# Fitting a helical minibinder to phosphoserine phosphatase

A phenylalanine on a strand of the target, a bacterial phosphoserine phosphatase, offered its aromatic ring to an 80-residue minibinder. Around it lay proline-rich loops and scattered charged side chains. All structures and binding effects described here, however plausible, were predicted rather than measured.

Target sequence: MRHTQNSAPPARSLLVSDFDGTMTREDFYQLTIKNLLPADVPDYWVDYRAGRITHFQALQAYFAAIRADESTVRAIVERMQLDPKIATGVRNLDRAGWDVMITSAGCAWYIRILLAEAGVDVPVFANPGRFEEGRGLLMEPPAPGPFFSPTLGVDKAAVVRQGLLDHRLVAFAGDGFPDLDAARLVPESLRFARADLAQALTGEGLRFQPFNCWSEIARALCDLDRTESARAGATESSS

Starting binder: MSKKDRLSRKELMAEIYPELDKLIKDPSLNKKEFKKEVMKILKDFGFTPEEIEEYGDLYSESLWQQAIWLRKIRRRRGRR

Backbone model:
Amino acid sequence: MRHTQNSAPPARSLLVSDFDGTMTREDFYQLTIKNLLPADVPDYWVDYRAGRITHFQALQAYFAAIRADESTVRAIVERMQLDPKIATGVRNLDRAGWDVMITSAGCAWYIRILLAEAGVDVPVFANPGRFEEGRGLLMEPPAPGPFFSPTLGVDKAAVVRQGLLDHRLVAFAGDGFPDLDAARLVPESLRFARADLAQALTGEGLRFQPFNCWSEIARALCDLDRTESARAGATESSS
Amino acid sequence: MSKKDRLSRKELMAEIYPELDKLIKDPSLNKKEFKKEVMKILKDFGFTPEEIEEYGDLYSESLWQQAIWLRKIRRRRGRR
Repeated sequence: MRHTQNSAPPARSLLVSDFDGTMTREDFYQLTIKNLLPADVPDYWVDYRAGRITHFQALQAYFAAIRADESTVRAIVERMQLDPKIATGVRNLDRAGWDVMITSAGCAWYIRILLAEAGVDVPVFANPGRFEEGRGLLMEPPAPGPFFSPTLGVDKAAVVRQGLLDHRLVAFAGDGFPDLDAARLVPESLRFARADLAQALTGEGLRFQPFNCWSEIARALCDLDRTESARAGATESSS
Repeated sequence: MSKKDRLSRKELMAEIYPELDKLIKDPSLNKKEFKKEVMKILKDFGFTPEEIEEYGDLYSESLWQQAIWLRKIRRRRGRR
């Protein structure tokens, strides 16, 4: 089949990013366990690791066990420590031809709080939820569809596959085991990993770009475009 | 006389997804119109007023995120 004629600006690229531990320093569920749960709440993460419940079920159970009031929970959300340069990073990526979107197995409730405070407006594919005093953070799976996962809520690999159909380049950034299938779909130079994801990729012999904070990823992708432009210019002038 | 058990909320969402998918793909709706149409579909497929009160906004927002992403892709590809 004939490809679409490109007479407009070049096609854009896409960064698909995890949120907890990738755009932030801390995961919300870990802060929840440390700070927000009654003493008698089971260790659902043991059940998840044993395969008795899904990742989604474990998070849903932890978040529904919160009994602190909303102002206390919002203070804990702030302790996730969103990268302070995120707005600048998203803006610089946009100028370099990169769209940003978030895929998360966590809850859109705290993600939207942090993004709104940073003035960042990017698509968020995450599990919907709302906070109710006395009932905790009530997380629900998203609507069924091509990006639905029965175990995570959101199928991050399906999002990356769609991105690869529609964009010049796709990069992926993550930090946890749920990111592995998505991370496999992008080339080494566009695969950003830390923590458990980095360990899993190493165990499979797959290379990746390490990072300490999200703004390093933004810088690396912006630098990639500058290097590409300089290389193209040098080639033409040397003849 | 026992009544037939209703489908779970998850099962209802799966049954109505084809109608929701049409809304996701419709570029003519703004966010307010989109939410109104989602609420109508939930009601038409048997969500109770209580379920709509509790979950309607959550589902509408989740579906709207898919819609705005698809509009962004289509705008780039469909200018011709």

The binder's third helix placed Gln65, Gln66 and Trp69 against that ring, target Phe125, while its first helix laid Met13 and Tyr17 along the target loop from Ala143 to Pro146. Each step was compared with the parent sequence, meaning the best design so far.

## Step 1: Glu54 to Asp

With Glu54 to Asp in the binder, predicted binding held steady. Glu54, in the third helix, had formed salt bridges with target Arg130 and Arg135 and a backbone hydrogen bond to Arg130. The shorter aspartate kept only the packing and salt bridge with Arg130, suggesting that the other interactions were dispensable or offset by shifts elsewhere. The parent sequence was retained.

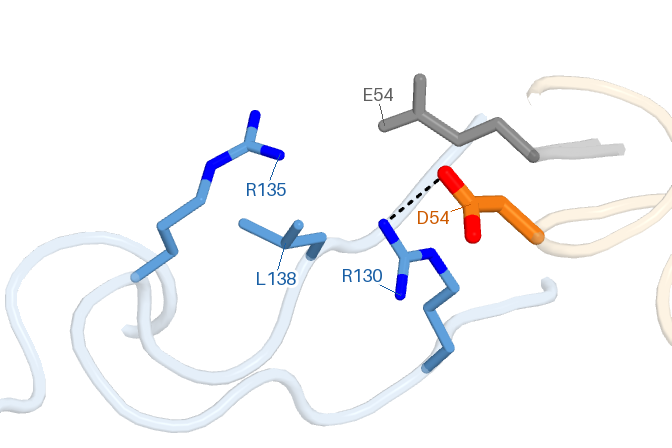
Binder Glu54 (gray) to Asp (orange), with target Arg130, Arg135 and Leu138 (blue). Here and below, any dashes link polar atoms that lie close in one sampled model; a bond that most other predictions lack is treated as absent in the text.

## Step 2: Arg77 to Leu

The computed effect of Arg77 to Leu on binding was detrimental. Late in the third helix, arginine had paired with target Asp166. Leucine cannot form that salt bridge, a plausible cause of the decline, although the variant could not be placed reliably on the target. Arg77 stayed.

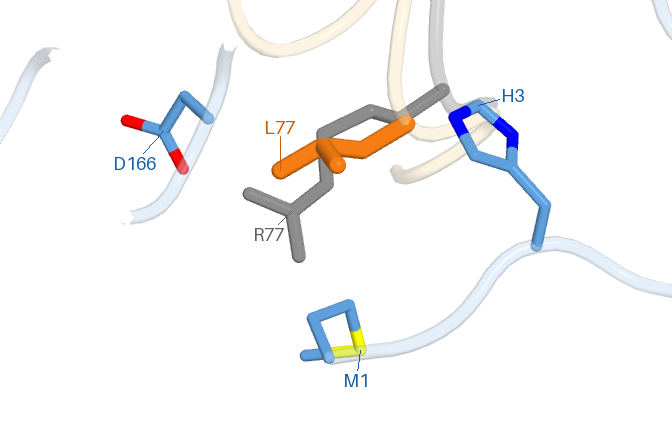
Binder Arg77 to Leu, with target Met1, His3 and Asp166.

## Step 3: Tyr59 to Asn

The Tyr59 to Asn variant was predicted to be an impaired binder and was set aside. This third-helix tyrosine had only grazed target Glu140 and Pro141, yet without it the binding geometry became uncertain. Such faint contacts did not explain the loss.

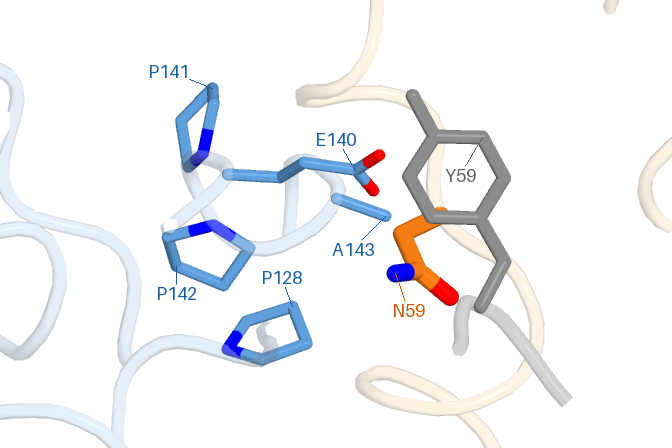
Binder Tyr59 to Asn, with target Pro128 and Glu140 through Ala143.

## Step 4: Arg9 to His and Glu54 to Ala

For Arg9 to His with Glu54 to Ala, modelled binding was down. Arg9, in the first helix, had formed a salt bridge with target Glu140, while Glu54 had paired with target Arg130 and Arg135. Neither a mostly neutral histidine nor a small alanine would be expected to preserve those pairings. No dependable complex emerged, and the loss could not be assigned to either mutation alone. Both were discarded.

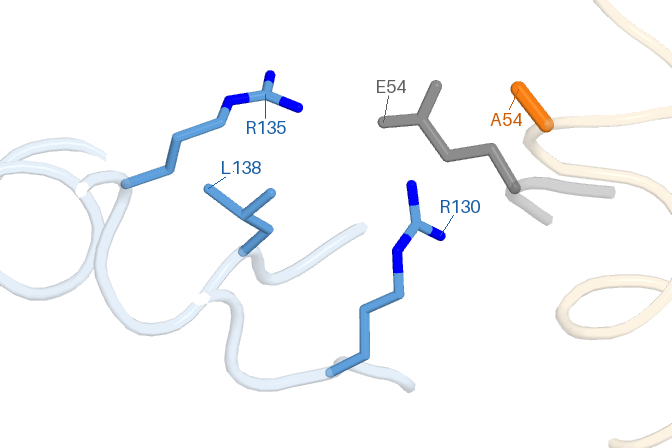
Binder Glu54 to Ala, with target Arg130, Arg135 and Leu138.

## Step 5: Lys10 to Asn

With Lys10 to Asn in the binder, predicted binding improved. The first-helix lysine had merely brushed target Phe148, whereas asparagine rested against target Pro141. Binder Ala14 also gained contact with target Pro144, and binder Ser62 with target Pro128. A shorter, neutral side chain may have let the helix settle against this largely nonpolar stretch of loop. The variant became the parent sequence.

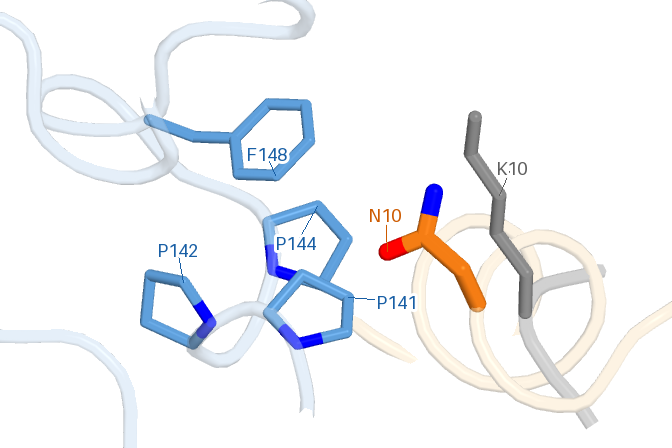
Binder Lys10 to Asn, with target Pro141, Pro142, Pro144 and Phe148.

## Step 6: Leu58 to Thr

The predicted effect of Leu58 to Thr on binding was strongly detrimental. From the third helix, leucine had covered target Pro128, Gly129 and Arg130; the threonine variant had no trustworthy placement. Threonine is shorter, more polar and less favorable in a helix, so both packing and helical stability may have suffered. Leu58 was kept.

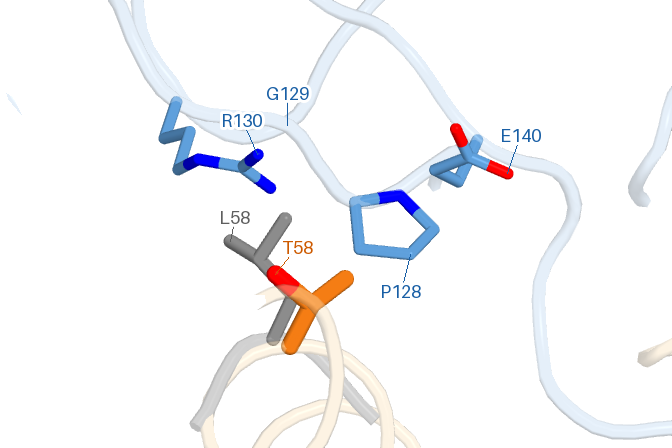
Binder Leu58 to Thr, with target Pro128, Gly129, Arg130 and Glu140.

## Step 7: Tyr17 to Leu and Tyr59 to Ser

The variant combining Tyr17 to Leu and Tyr59 to Ser was computed to be a severely impaired binder. Tyr17 had lain across target Pro144, Gly145 and Pro146, while Tyr59 had lightly touched target Glu140 and Pro141. Aromatic rings stack well against proline, and their removal may explain why the model found no convincing arrangement. The individual effects could not be separated, and neither mutation was carried forward.

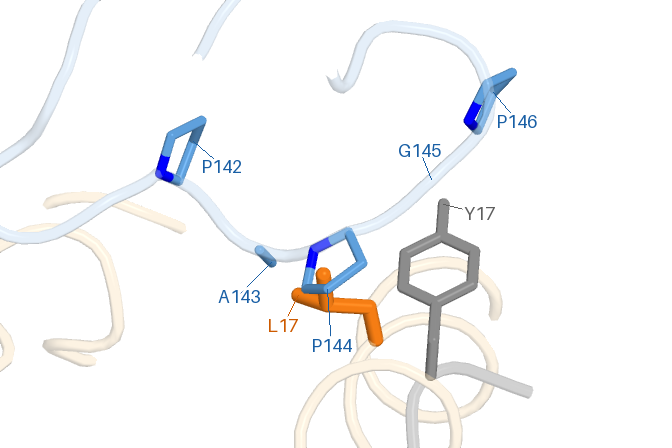
Binder Tyr17 to Leu, with the variant overlaid on the earlier design's pose beside target Pro142 through Pro146.

## Step 8: Gln66 to Lys

For Gln66 to Lys, expected binding was down. Glutamine had rested on target Phe125, and lysine reached both Phe125 and Phe147. The added contact may have been outweighed by the cost of drawing a charged group out of water into a nonpolar patch. The parent sequence stood.

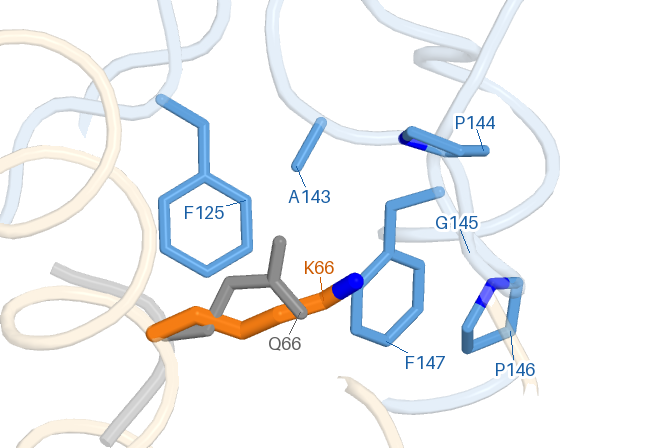
Binder Gln66 to Lys, with target Phe125 and Ala143 through Phe147.

## Step 9: Glu54 to Lys

With Glu54 to Lys in the binder, computed binding improved. Glutamate had paired with target Arg130 and Arg135, but had also sat near the like charge of target Glu132. Lysine retained only the backbone hydrogen bond to Arg130. Meanwhile, binder Tyr59 gained packing against target Pro142 and Ala143, binder Ser62 shifted from target Pro128 to Pro142, and binder Ala14 and Tyr17 lost contact with target Pro144.

Relief of repulsion, this repacking, or both may have outweighed the lost salt bridges. Lys54 joined Asn10 in the parent sequence.

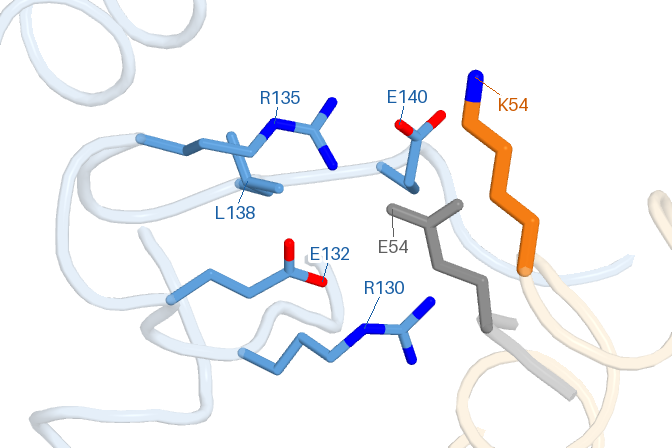
Binder Glu54 to Lys, with target Arg130, Glu132, Arg135 and Glu140.

## Step 10: Tyr59 to Ala and Gln66 to Tyr

The modelled effect of Tyr59 to Ala with Gln66 to Tyr on binding was highly detrimental. In the parent sequence, Tyr59 lay against target Pro142 and Ala143, and Gln66 against target Phe125 and Phe147. Alanine may have left a gap while the new tyrosine crowded the phenylalanines, but the complex was too uncertain to confirm either idea. The pair was dropped.

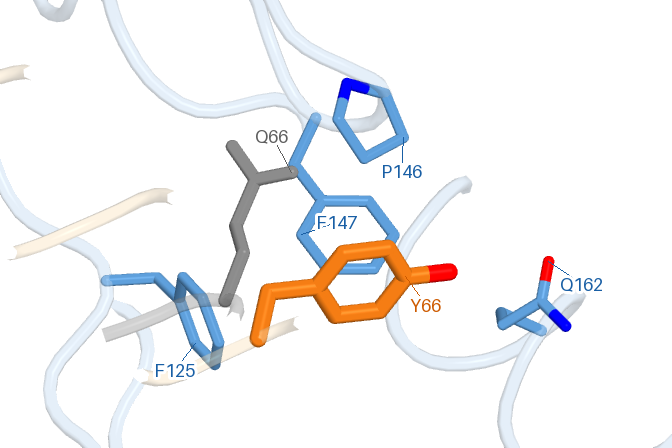
Binder Gln66 to Tyr, with target Phe125, Pro146, Phe147 and Gln162.

## Step 11: Ile41 to Val and Arg76 to Asn

The variant carrying Ile41 to Val and Arg76 to Asn was predicted to be an improved binder. Position 41, in the second helix, made no consistent target contact before or after. Arg76, in the third, had formed salt bridges with target Asp94 and Asp99 while pressing against the like charge of target Arg12. Asparagine still touched Arg12 and hydrogen-bonded to the target backbone at Arg12 and Asp166.

Exchanging repulsion for hydrogen bonds was a plausible explanation, although a contribution from Val41 could not be excluded. Both mutations entered the parent sequence.

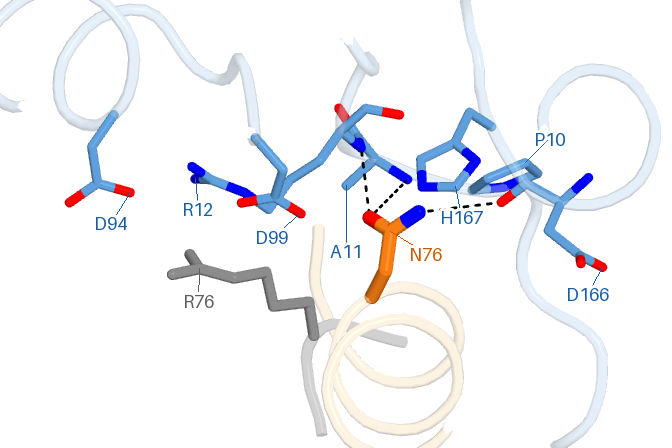
Binder Arg76 to Asn, with target residues including Arg12, Asp94, Asp99 and Asp166.

## Step 12: Gln66 to Met

For Gln66 to Met, predicted binding was sharply down. Methionine kept glutamine's contact with target Phe125 but not Phe147. Binder Tyr59 also lost target Pro142, and binder Trp69 lost target Pro123. Since charged and nonpolar replacements had both fared worse, the site seemed to prefer glutamine's shape and neutral amide. Gln66 remained.

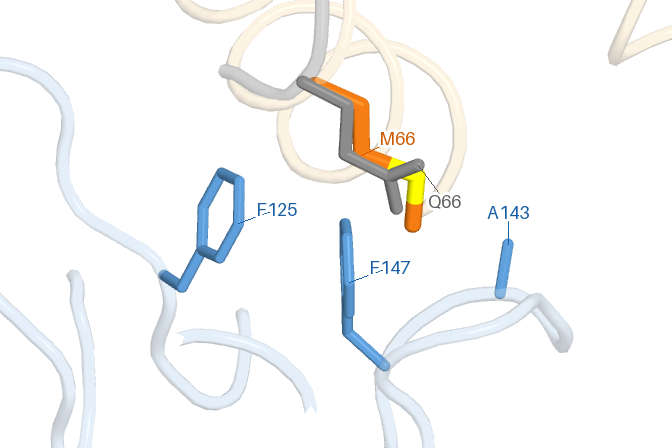
Binder Gln66 to Met, with target Phe125, Ala143 and Phe147.

## Step 13: Leu63 to Ala

With Leu63 to Ala in the binder, modelled binding worsened greatly. Leucine had reached from the third helix to target Ala143, and the variant could not be positioned with confidence. A methyl group probably left too much space unfilled, whether against the target or between the binder's helices. The mutation was rejected.

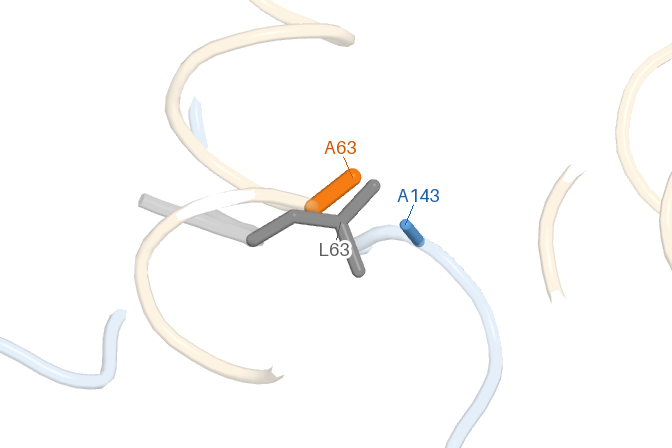
Binder Leu63 to Ala, with target Ala143.

## Step 14: Leu58 to Thr

In the updated parent sequence, the computed effect of Leu58 to Thr on binding was again strongly detrimental. Leucine had spanned target Pro128, Gly129 and Glu140, whereas threonine reached only Pro128. Farther along the helix, binder Trp69 lost target Leu14 and Pro123, suggesting that leucine helped seat the whole helix. Leu58 was retained.

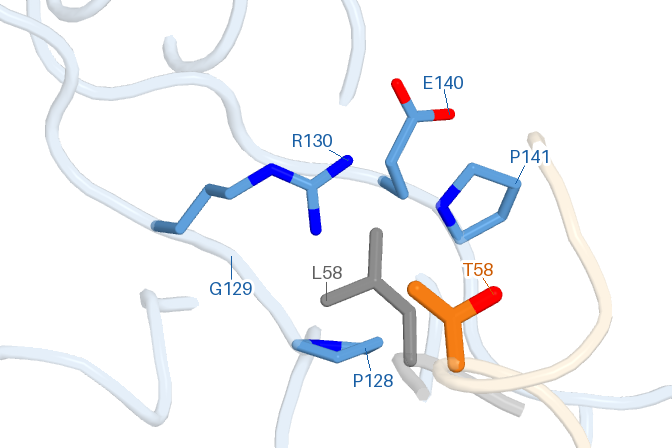
Binder Leu58 to Thr, with target Pro128 through Arg130, Glu140 and Pro141.

## Step 15: Tyr17 to Val

The Tyr17 to Val variant was predicted to be a greatly impaired binder. Tyrosine had covered target Pro144, Gly145 and Pro146; with valine, no reliable binding mode appeared. This single mutation supported what step 7 could only suggest, that the loop favored a broad ring over a smaller aliphatic side chain. Tyr17 stayed.

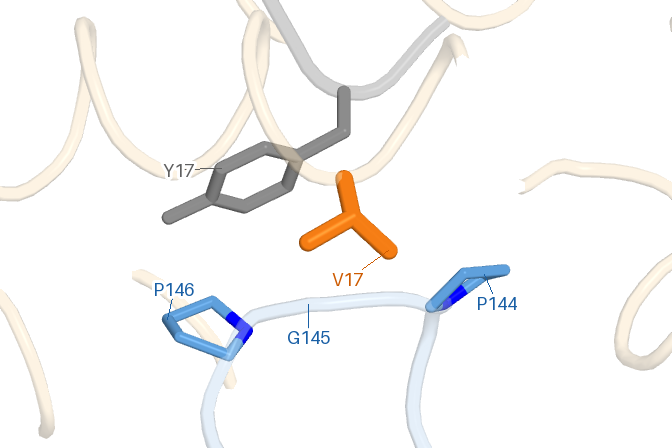
Binder Tyr17 to Val, with target Pro144, Gly145 and Pro146.

## Step 16: Lys72 to Trp

For Lys72 to Trp, computed binding was down steeply. The third-helix lysine had leaned on target Pro123, and tryptophan touched both Pro123 and target Asp99. However, binder Trp69 lost Pro123, binder Tyr59 lost target Pro142, and binder Ser62 lost its hydrogen bond to the backbone of target Ala143. The bulky ring appeared to gain local contact at the expense of the wider fit, and it was not kept.

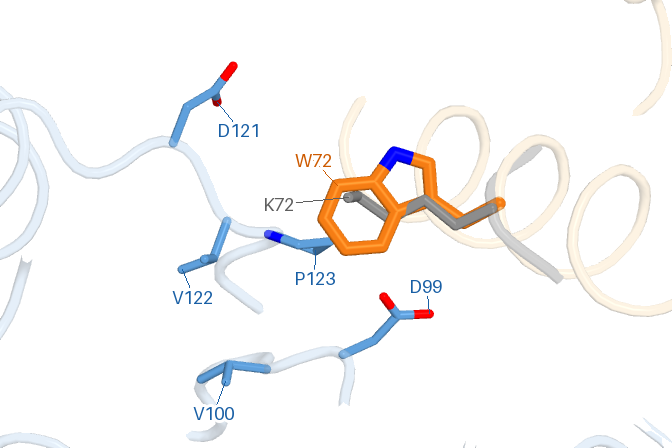
Binder Lys72 to Trp, with target Asp99, Val100 and Asp121 through Pro123.

## Step 17: Arg79 to Leu

With Arg79 to Leu in the binder, expected binding stayed about level. In the binder's tail, arginine had only skimmed target Pro9 and Ala11, and leucine found no lasting partner, consistent with a peripheral position. A salt bridge between binder Arg9 and target Glu140 reappeared without evident benefit. The parent sequence was unchanged.

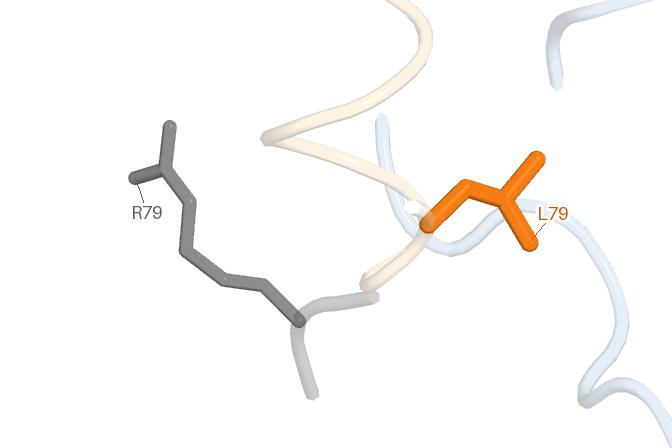
Binder Arg79 to Leu, with the old binder overlaid on the new pose and no target residue near enough to draw.

## Step 18: Met13 to Gln

The predicted effect of Met13 to Gln on binding was neutral. Glutamine preserved methionine's packing against target Pro144 and Gly145 and added a hydrogen bond to the Gly145 backbone. Binder Lys54 gained packing and a salt bridge with target Glu140, and binder Asn76 a hydrogen bond to target Asp99. These polar interactions may only have repaid the cost of displacing water. Met13 was retained.

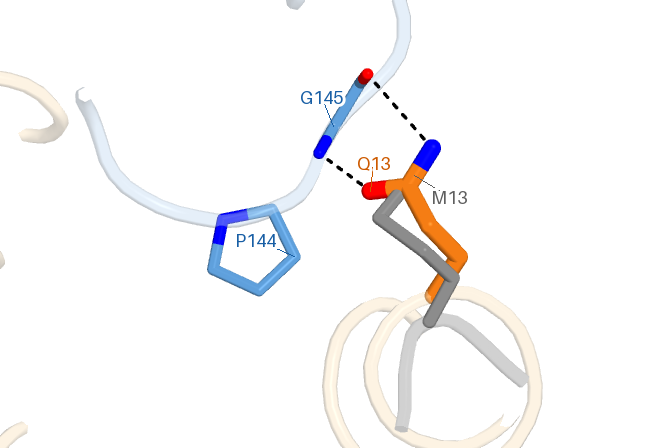
Binder Met13 to Gln, with target Pro144 and Gly145.

## Lys10 to Asn, Ile41 to Val, Glu54 to Lys and Arg76 to Asn together

The best design was the parent sequence established in step 11. It was predicted to bind far better than the starting binder, with a confidently modelled interface.

Final binder: MSKKDRLSRNELMAEIYPELDKLIKDPSLNKKEFKKEVMKVLKDFGFTPEEIEKYGDLYSESLWQQAIWLRKIRRNRGRR

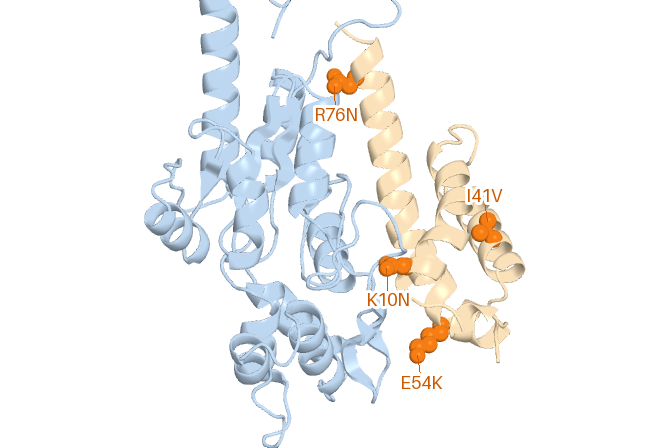
The whole final complex, with the target pale blue, the binder pale orange and side chains that differ from the start as orange spheres.

The predictions favored a binder that covered the target's proline-rich surface with substantial side chains: aromatic rings at positions 17 and 59 along target Pro142 through Pro146, leucine at 58 over target Pro128 and Gly129, and leucine at 63 against target Ala143. Beside target Phe125 and Phe147, they preferred glutamine at binder position 66. Binder Trp69 lay in a broad patch around the same rings, binder Gln65 and Ser62 hydrogen-bonded to the target backbone, and binder Glu61 paired with target Arg112, although none of these was tested by mutation.

Toward the edges, the models favored asparagine at binder position 10, lysine at 54, arginine at 77 and asparagine at 76, the last tested only alongside Val41. Positions 13 and 79 tolerated the replacements tried. The predictions argued against shrinking the interface tyrosines and leucines, replacing Gln66 or putting a bulky ring at 72, and they suggested caution with salt bridges that also bring like charges together.